Q: The target is a bacterial XRE-family transcriptional regulator: MKKQVEMCLGDQIRSERYRKNLSQLSLSQQCGLHRSYIGLIERGEKNITVINCMKVANALGISLSELIARVESSLISRDCLAEVS

The starting antibody Fv, numbered sequentially along each chain, is: VH: DVQLQESGPSLVKPSQTLSLTCSVTGDSITNFKLSWIRKFPGNRLEYMGFVDSNGILFYNPSLKSRISITRDTSKNQYYLDLNSVTTEDTATYYCANSRGAYWGQGTLVTVSA VL: DIVLTQSPATLSVTPGNSVSLSCRASQSIDKDLHWYQQKSHESPRLLIKYASRRLSGIPSRFSGSGSGTDFTLSINSVETEDFGMYFCQQDGSPPPTFGGGTKLEIK

Predicted complex (target, then binder):
């Protein structure tokens, strides 16, 4: 459960960043978080706080509730789990 | 297990639209993020775009709005349309899940008069 | 676009020996570098994700290292089934891009 959520959240953040054509550096600057934190989040290596998740969502121009809804809808995807050994 | 398979015409004339289908078995595509990738003669790979489980789209700017990726959840299929093709679009086309663990077998499409 | 430069273009090796394949990025991509193998008449096969994370089912003789701009795929004691093309791919900066490949062939 924890690993799935972190992986799926990272995936959704990366998808929206791609739609906005943003680098990880640009996103980090817009949300006031270090670029290495953005990298950790997107790779599923960090259990982000609610406040920091809100900062990321706001920088991407979406509400936290919309981001979380996307994560929840994707949690049953085998795609989120396929790459970890 | 998840399996992907590309299908469509092997020959397309210049200026026409290249249309391909990616059929998915073993999972519902409502839970899936799907990428299209092509391999040109000479082993150069190009990432074309994705559609994620929530319908978010990304297209490689190099394809300049010629590309369209869609899906039909009732048929469990994804579709690739590439408009106004030229001989430079001759390639083997693959669909793959975005994390790269599942790839179709690839389909060669030749663009020739 | 981020350019990935793979070297060497061709690497000839006798089975049992070890090799290293290089991928160099034109700008930092942190750890968002992935390695694929593609044999003749087959689809690409993902070996390593995020520079160093081997996928399930990939033999332990494959390993990856690096971050930033310089990345290495190492194959310890090459086996006959390892010959083919190897590509690196980045997805840290849009659009995702691939390297030109390294052909691993029997000496």
């Amino acid at each position: 459960m924890k690993k799935q959520v972190e992986m799926c959240l990272g995936d959704q953040i990366r998808s929206e960043r791609y739609r906005k054509n943003l680098s990880q550096l640009s996103l980090s600057q817009q949300c006031g978080l270090h670029r290495s934190y953005i990298g950790l989040i997107e790779r599923g290596e960090k259990n982000i706080t609610v406040i920091n998740c809100m900062k990321v969502a706001n920088a991407l121009g979406i509400s936290l509730s919309e981001l979380i809804a996307r994560v929840e809808s994707s949690l049953i995807s085998r795609d989120c789990l396929a790459e970890v050994s | 297990d998840v399996q992907l398979q590309e299908s469509g015409p092997s020959l397309v004339k210049p200026s026409q639209t290249l249309s391909l289908t990616c059929s998915v078995t073993g999972d519902s595509i409502t839970n899936f993020k799907l990428s299209w990738i092509r391999k040109f003669p000479g082993n150069r790979l190009e990432y074309m775009g994705f559609v994620d489980s929530n319908g978010i789209l990304f297209y490689n700017p190099s394809l300049k709005s010629r590309i369209s990726i869609t899906r039909d959840t009732s048929k469990n299929q994804y579709y690739l349309d590439l408009n106004s093709v030229t001989t430079e679009d001759t390639a083997t086309y693959y669909c793959a899940n975005s994390r790269g663990a599942y790839w179709g077998q690839g389909t060669l499409v030749t663009v020739s008069a | 676009d981020i350019v990935l430069t793979q070297s060497p273009a061709t690497l000839s090796v006798t089975p049992g020996n070890s090799v290293s394949l290089s991928c160099r990025a034109s700008q930092s991509i942190d750890k968002d570098l992935h390695w694929y193998q593609q044999k003749s008449h087959e689809s690409p096969r993902l070996l390593i994700k995020y520079a160093s994370r081997r996928l399930s089912g990939i033999p332990s003789r494959f390993s990856g290292s690096g971050s930033g701009t310089d990345f290495t795929l190492s194959i310890n004691s090459v086996e006959t089934e390892d010959f083919g093309m190897y590509f690196c791919q980045q997805d840290g900066s849009p659009p995702p891009t691939f390297g030109g490949g390294t052909k691993l062939e029997i000496k």

A: Every structure and binding effect here is a computed prediction, not a measurement.

Q: The first trial combines heavy-chain R99E with light-chain D30Y and Y50W. Arg99, in CDR-H3, forms salt bridges with target Asp11 and Glu83, while Asp30 pairs with target Arg43 and Tyr50 rests against it. Tell me if these swaps compromise binding.

A: Yes, predicted binding suffers, so the starting design remains the baseline. Tyr30 turns to target Arg35 and Ser36, and Trp50 adds target Met7. Glu99 puts negative charge beside Asp11, and both it and Tyr30 forfeit salt bridges, which may explain the loss.

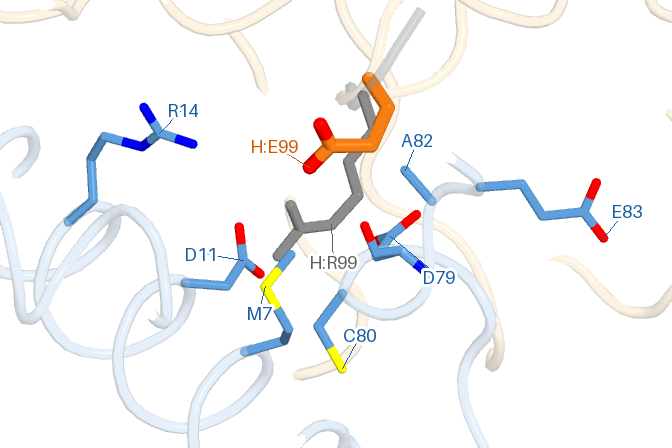
Heavy-chain R99E near target Asp11 and Glu83, with the old side chain gray, the new one orange and target residues blue. In every panel, a dashed line is a polar contact in that particular model; the text counts only contacts that most of the models share.

Q: In CDR-H2, Asn54 hydrogen-bonds to target Gln12 and Ser73, Ile56 touches target Ser15, Arg19 and Arg70, and Phe58 meets target Tyr18. Light-chain Leu55 grazes the target. Do heavy-chain N54L, I56A and F58Y with light-chain L55A weaken binding?

A: Yes, in the prediction. Tyr58 keeps Tyr18, but Leu54 cannot make those hydrogen bonds and Ala56 reaches only Arg19, probably loosening this loop's hold.

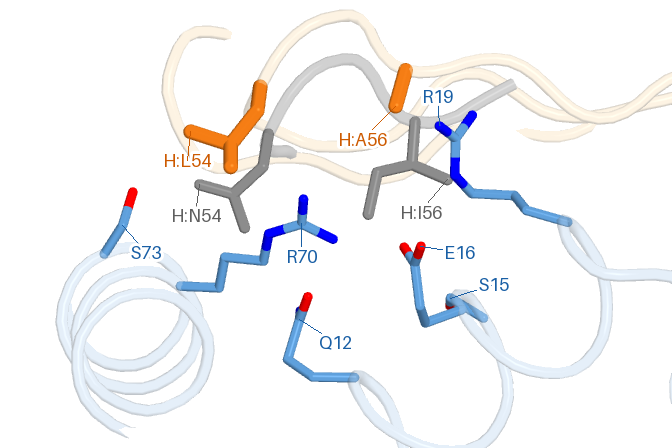
Heavy-chain N54L and I56A near target Gln12, Arg19, Arg70 and Ser73.

Q: Light-chain Asp32, in CDR-L1, pairs with target Arg14 and Arg43 and hydrogen-bonds to target Gln24. Does D32Y tighten or loosen the modelled complex?

A: It loosens it. Tyr32 keeps the Gln24 bond and lies against target Gly39 and Arg43, but a neutral ring apparently cannot replace an acid between arginines.

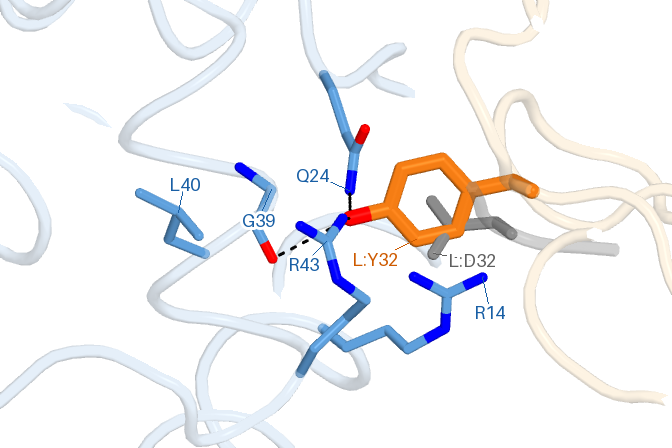
Light-chain D32Y among target Arg14, Gln24, Gly39 and Arg43.

Q: Evaluate heavy-chain N54K and F58G with light-chain S56T. Asn54 bonds to target Gln12 and Ser73, Phe58 covers target Tyr18, and Ser56 only brushes the target.

A: Predicted affinity falls sharply. Thr56 gains a bond to target Val84's backbone, but Lys54 loses its hydrogen bonds, and neither Gly58 nor heavy-chain Phe50 holds Tyr18. Uncovering that ring is a plausible cause, though not isolated.

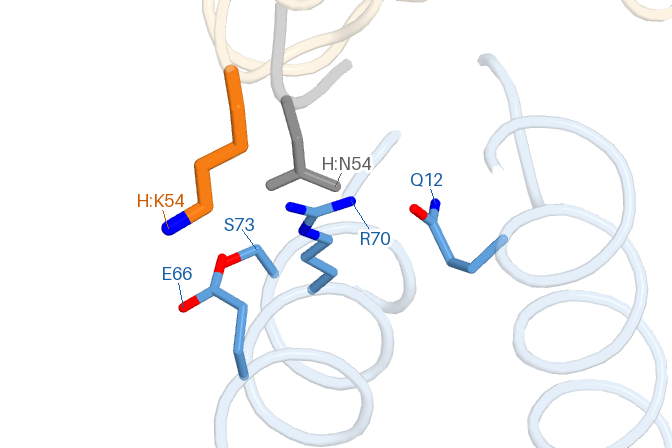
Heavy-chain N54K near target Gln12, Arg70 and Ser73.

Q: Light-chain Gly92, in CDR-L3, bonds through its backbone to target Arg17. Is binding preserved, improved or reduced following G92S?

A: Improved, by prediction, and this becomes the baseline. Ser92 keeps that bond and adds others to target Gln24 and Arg35, so a small hydroxyl seems to suit this polar patch.

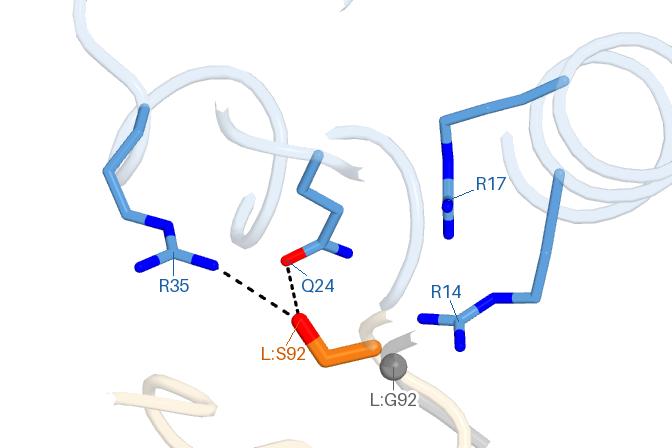
Light-chain G92S near target Arg17, Gln24 and Arg35.

Q: Heavy-chain Ile56 touches target Ser15, Arg19 and Arg70. Is the I56V variant a stronger or weaker binder than the baseline?

A: Neither; it is predicted to be on par, and Ile56 stays. Valine retains Ser15 and Arg19, suggesting that its reach to Arg70 is dispensable.

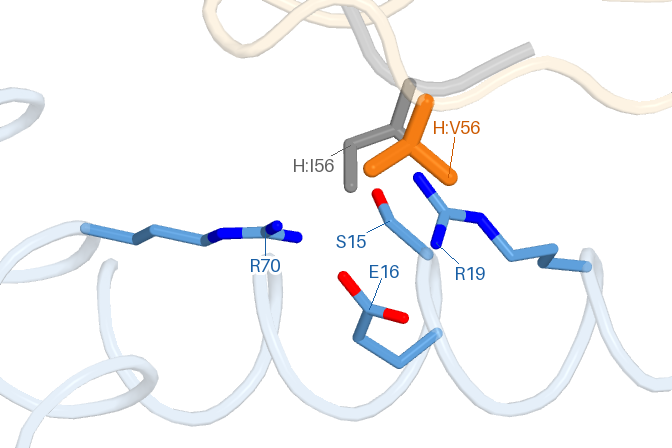
Heavy-chain I56V beside target Ser15, Arg19 and Arg70.

Q: In this baseline, heavy-chain Arg99 lies against target Asp79 and bonds to its backbone. Tell me if R99Y compromises binding.

A: No, predicted binding is intact, though the swap is not kept. Tyr99 still touches Asp79 without the bond, so positive charge looks optional here.

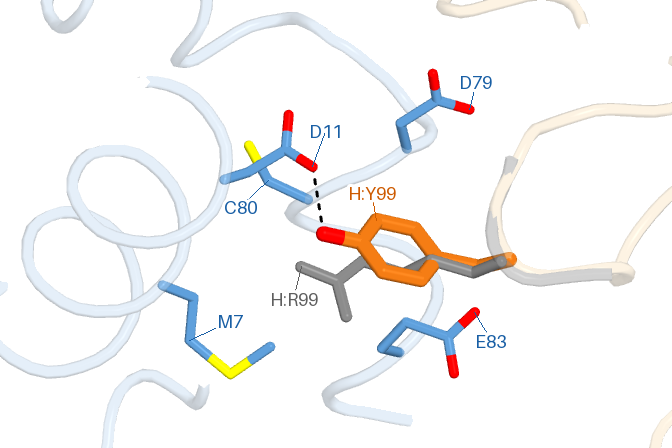
Heavy-chain R99Y near target Asp11 and Asp79.

Q: Light-chain Pro94, in CDR-L3, nestles against target Tyr18, Asn21 and Leu22. Does P94L weaken binding?

A: Yes, greatly, in the model. Leu94 retains only Tyr18, and heavy-chain Phe50 and Asp52 lose target Ser15. Proline's compact, rigid ring probably helps seat both chains.

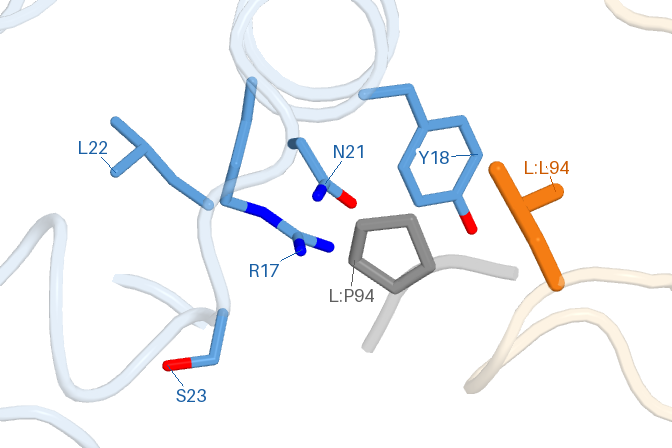
Light-chain P94L beside target Tyr18, Asn21 and Leu22.

Q: Next come heavy-chain S53T and R99K with light-chain K31L and D91R. Ser53 skims the target, Arg99 holds target Asp79, Lys31 touches target Arg43, and Asp91 pairs with target Arg14. Does the modelled complex tighten or loosen?

A: It tightens, and all these swaps enter the baseline. Thr53 stays peripheral and Lys99 keeps Asp79. Arg91 loses the salt bridge but retains backbone bonds to target Arg14 and Tyr18, while light-chain Ser92 and Ser93 gain contacts with target Gln24 and Ser23. Leu31 removes a positive charge near Arg43, which could help, but no single swap can be credited.

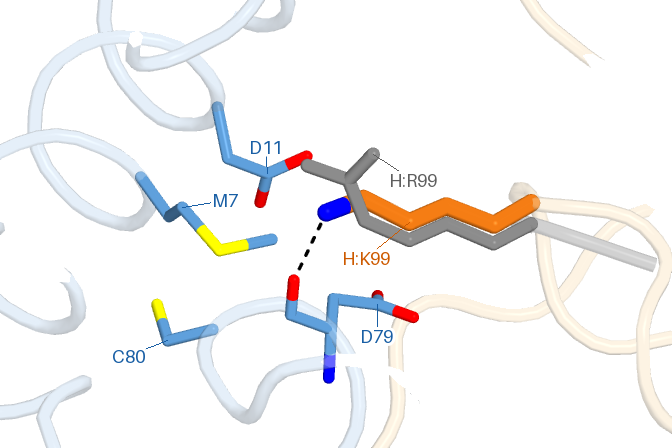
Heavy-chain R99K near target Asp11 and Asp79.

Q: Evaluate heavy-chain I56V on this baseline, where Ile56 still meets target Ser15, Arg19 and Arg70.

A: There is no discernible effect on predicted affinity, so the baseline stands. Valine again gives up only Arg70.

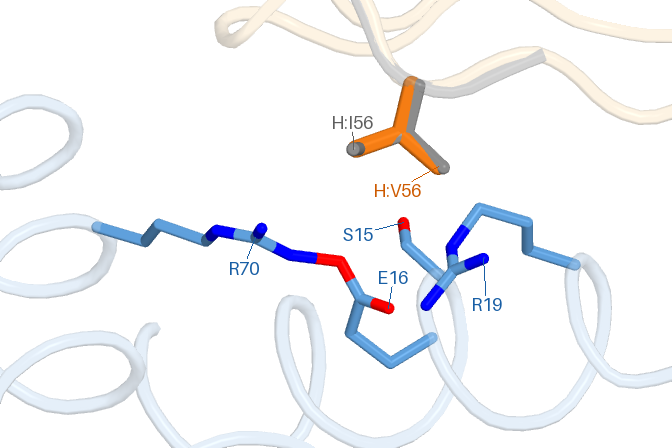
Heavy-chain I56V with target Ser15, Arg19 and Arg70.

Q: Light-chain Asp32 now pairs with target Arg14 and bonds to target Gln24, close to target Glu42. Is binding preserved, improved or reduced following D32W?

A: Greatly reduced, the model predicts. Trp32 spreads across these residues and target Gly39 and Arg43, but the salt bridge goes, and light-chain Arg91 now sits near Arg14's like charge. As with tyrosine, broader contact seems a poor trade for the acid.

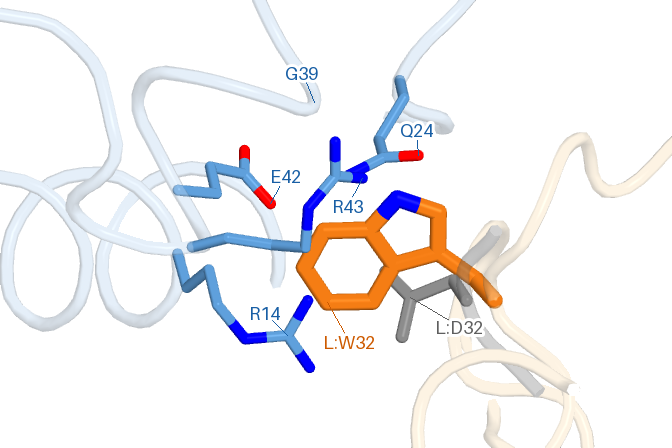
Light-chain D32W among target Arg14, Gln24, Glu42 and Arg43.

Q: Heavy-chain Asp27, in CDR-H1, forms a salt bridge with target Arg78. Is the D27E variant stronger or weaker?

A: Neither, by prediction, so Asp27 remains. Glu27 keeps the bridge, suggesting either acid serves.

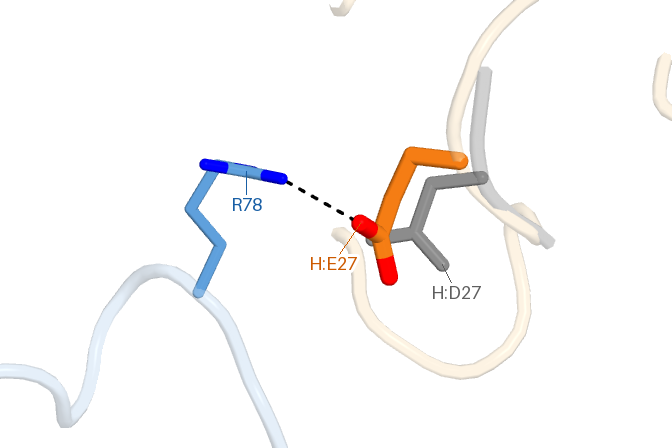
Heavy-chain D27E beside target Arg78.

Q: Consider heavy-chain K33S and I56V with light-chain R53K and R91D. Lys33 bonds to target Ser15 and Asp79, Ile56 reaches target Arg70, Arg53 pairs with target Glu45, and Arg91's backbone holds target Arg14 and Tyr18. Tell me if they compromise binding.

A: No, predicted binding is about level, and none is adopted here. Ser33 trades Ser15 for further bonding to Asp79, Val56 drops Arg70, Lys53 keeps Glu45, and Asp91 regains the Arg14 salt bridge. Gains and losses may cancel.

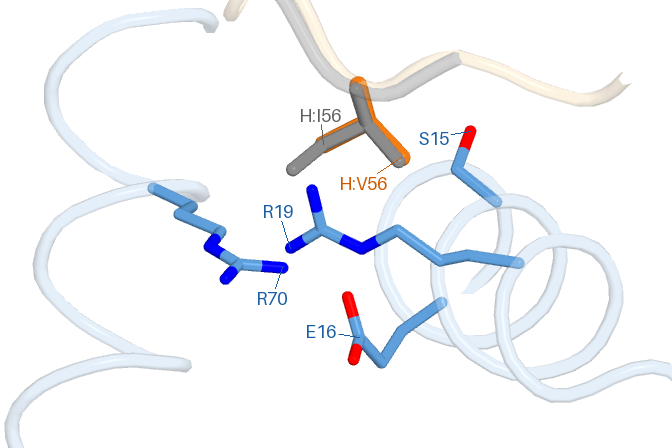
Heavy-chain I56V near target Ser15, Arg19 and Arg70.

Q: Heavy-chain Asn54 bonds to target Gln12 and Ser73 and touches target Arg70. Does N54T weaken binding?

A: No, predicted binding looks unaffected, and Asn54 stays. Thr54 bonds to Arg70 instead, which may compensate.

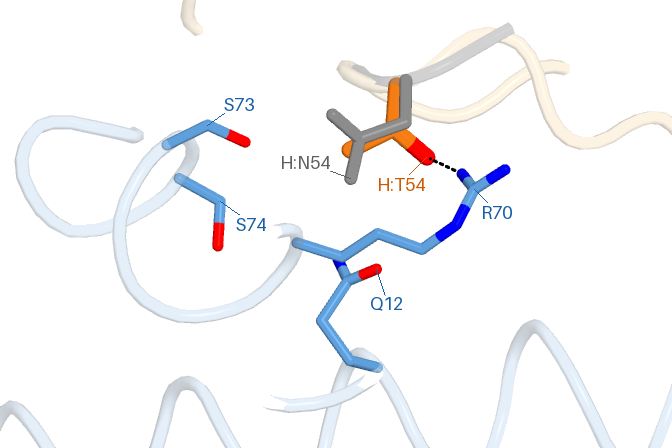
Heavy-chain N54T near target Gln12, Arg70 and Ser73.

Q: Now heavy-chain K33S and I56V join light-chain D32E. Lys33 holds target Ser15 and Asp79, Ile56 spans target Ser15, Arg19 and Arg70, and Asp32 engages target Arg14 and Gln24. Does the modelled complex tighten or loosen?

A: It tightens, giving a new baseline. Ser33 keeps the backbone bond to Asp79, and Val56 keeps Ser15 and Arg19. Glu32 pairs with target Arg43 and no longer crowds target Glu42, while light-chain Tyr50 bonds to Arg14. The longer acid may fit better, but it is never tested alone.

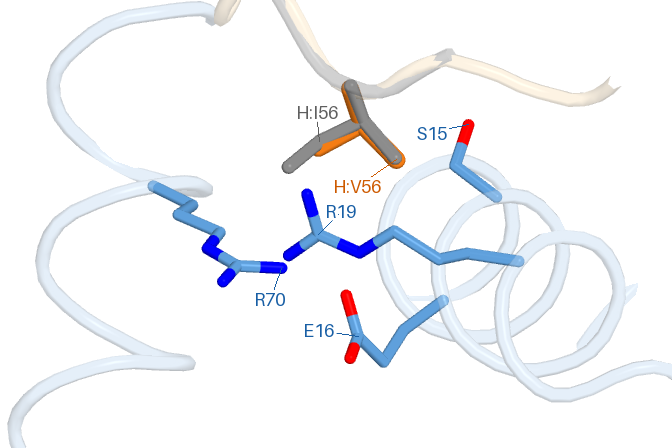
Heavy-chain I56V alongside target Ser15, Arg19 and Arg70.

Q: Evaluate heavy-chain N31Y and V56R with light-chain L31E and R54S. Asn31 shares a backbone bond with target Arg78, Val56 touches target Ser15 and Arg19, Leu31 meets target Arg43, and Arg54 has no lasting contact.

A: Predicted affinity decreases, so these are dropped. Tyr31 adds target Ile76, and Ser54 stays clear. Glu31 pairs with Arg43, but light-chain Asp30 loses that pairing. Arg56 reaches target Glu66 yet sits beside target Arg19 and Arg70, where repulsion may outweigh the gains.

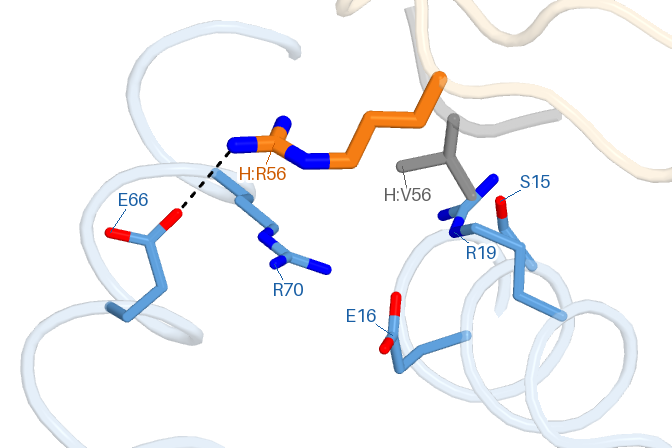
Heavy-chain V56R among target Arg19, Glu66 and Arg70.

Q: Which design is best overall?

A: The one carrying heavy-chain K33S, S53T, I56V and R99K with light-chain K31L, D32E, D91R and G92S. It is predicted to bind far better than the start: VH: DVQLQESGPSLVKPSQTLSLTCSVTGDSITNFSLSWIRKFPGNRLEYMGFVDTNGVLFYNPSLKSRISITRDTSKNQYYLDLNSVTTEDTATYYCANSKGAYWGQGTLVTVSA VL: DIVLTQSPATLSVTPGNSVSLSCRASQSIDLELHWYQQKSHESPRLLIKYASRRLSGIPSRFSGSGSGTDFTLSINSVETEDFGMYFCQQRSSPPPTFGGGTKLEIK

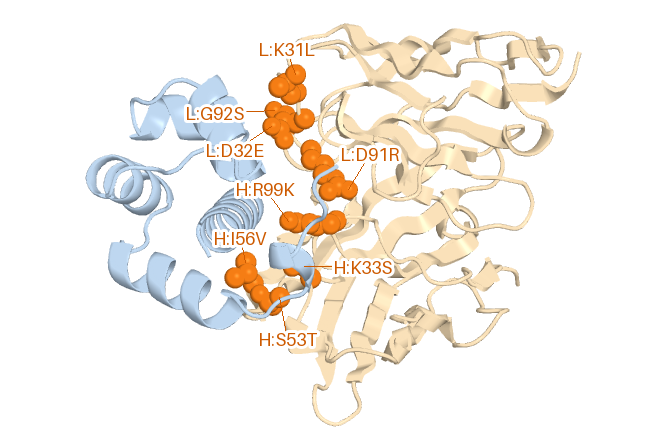
The whole final complex, with the target pale blue, the binder pale orange and changed side chains as orange spheres.

Q: What does this target want from a binder?

A: The predictions favor enclosing target Tyr18 with light-chain Pro94 and Pro96 and aromatic rings at heavy-chain 50 and 58. They favor an acid at light-chain 32, by target Arg14 and Arg43, and serine at light-chain 92, by target Gln24. On the heavy chain, either acid suits 27, opposite target Arg78; asparagine or threonine suits 54; valine or isoleucine suits 56; and 99 accepts arginine, lysine or tyrosine.

They disfavor aromatics at light-chain 32 and leucine in place of Pro94. Less certainly, since these come only in combinations, they argue against an acid at heavy-chain 99, arginine at heavy-chain 56 and removing the ring at heavy-chain 58.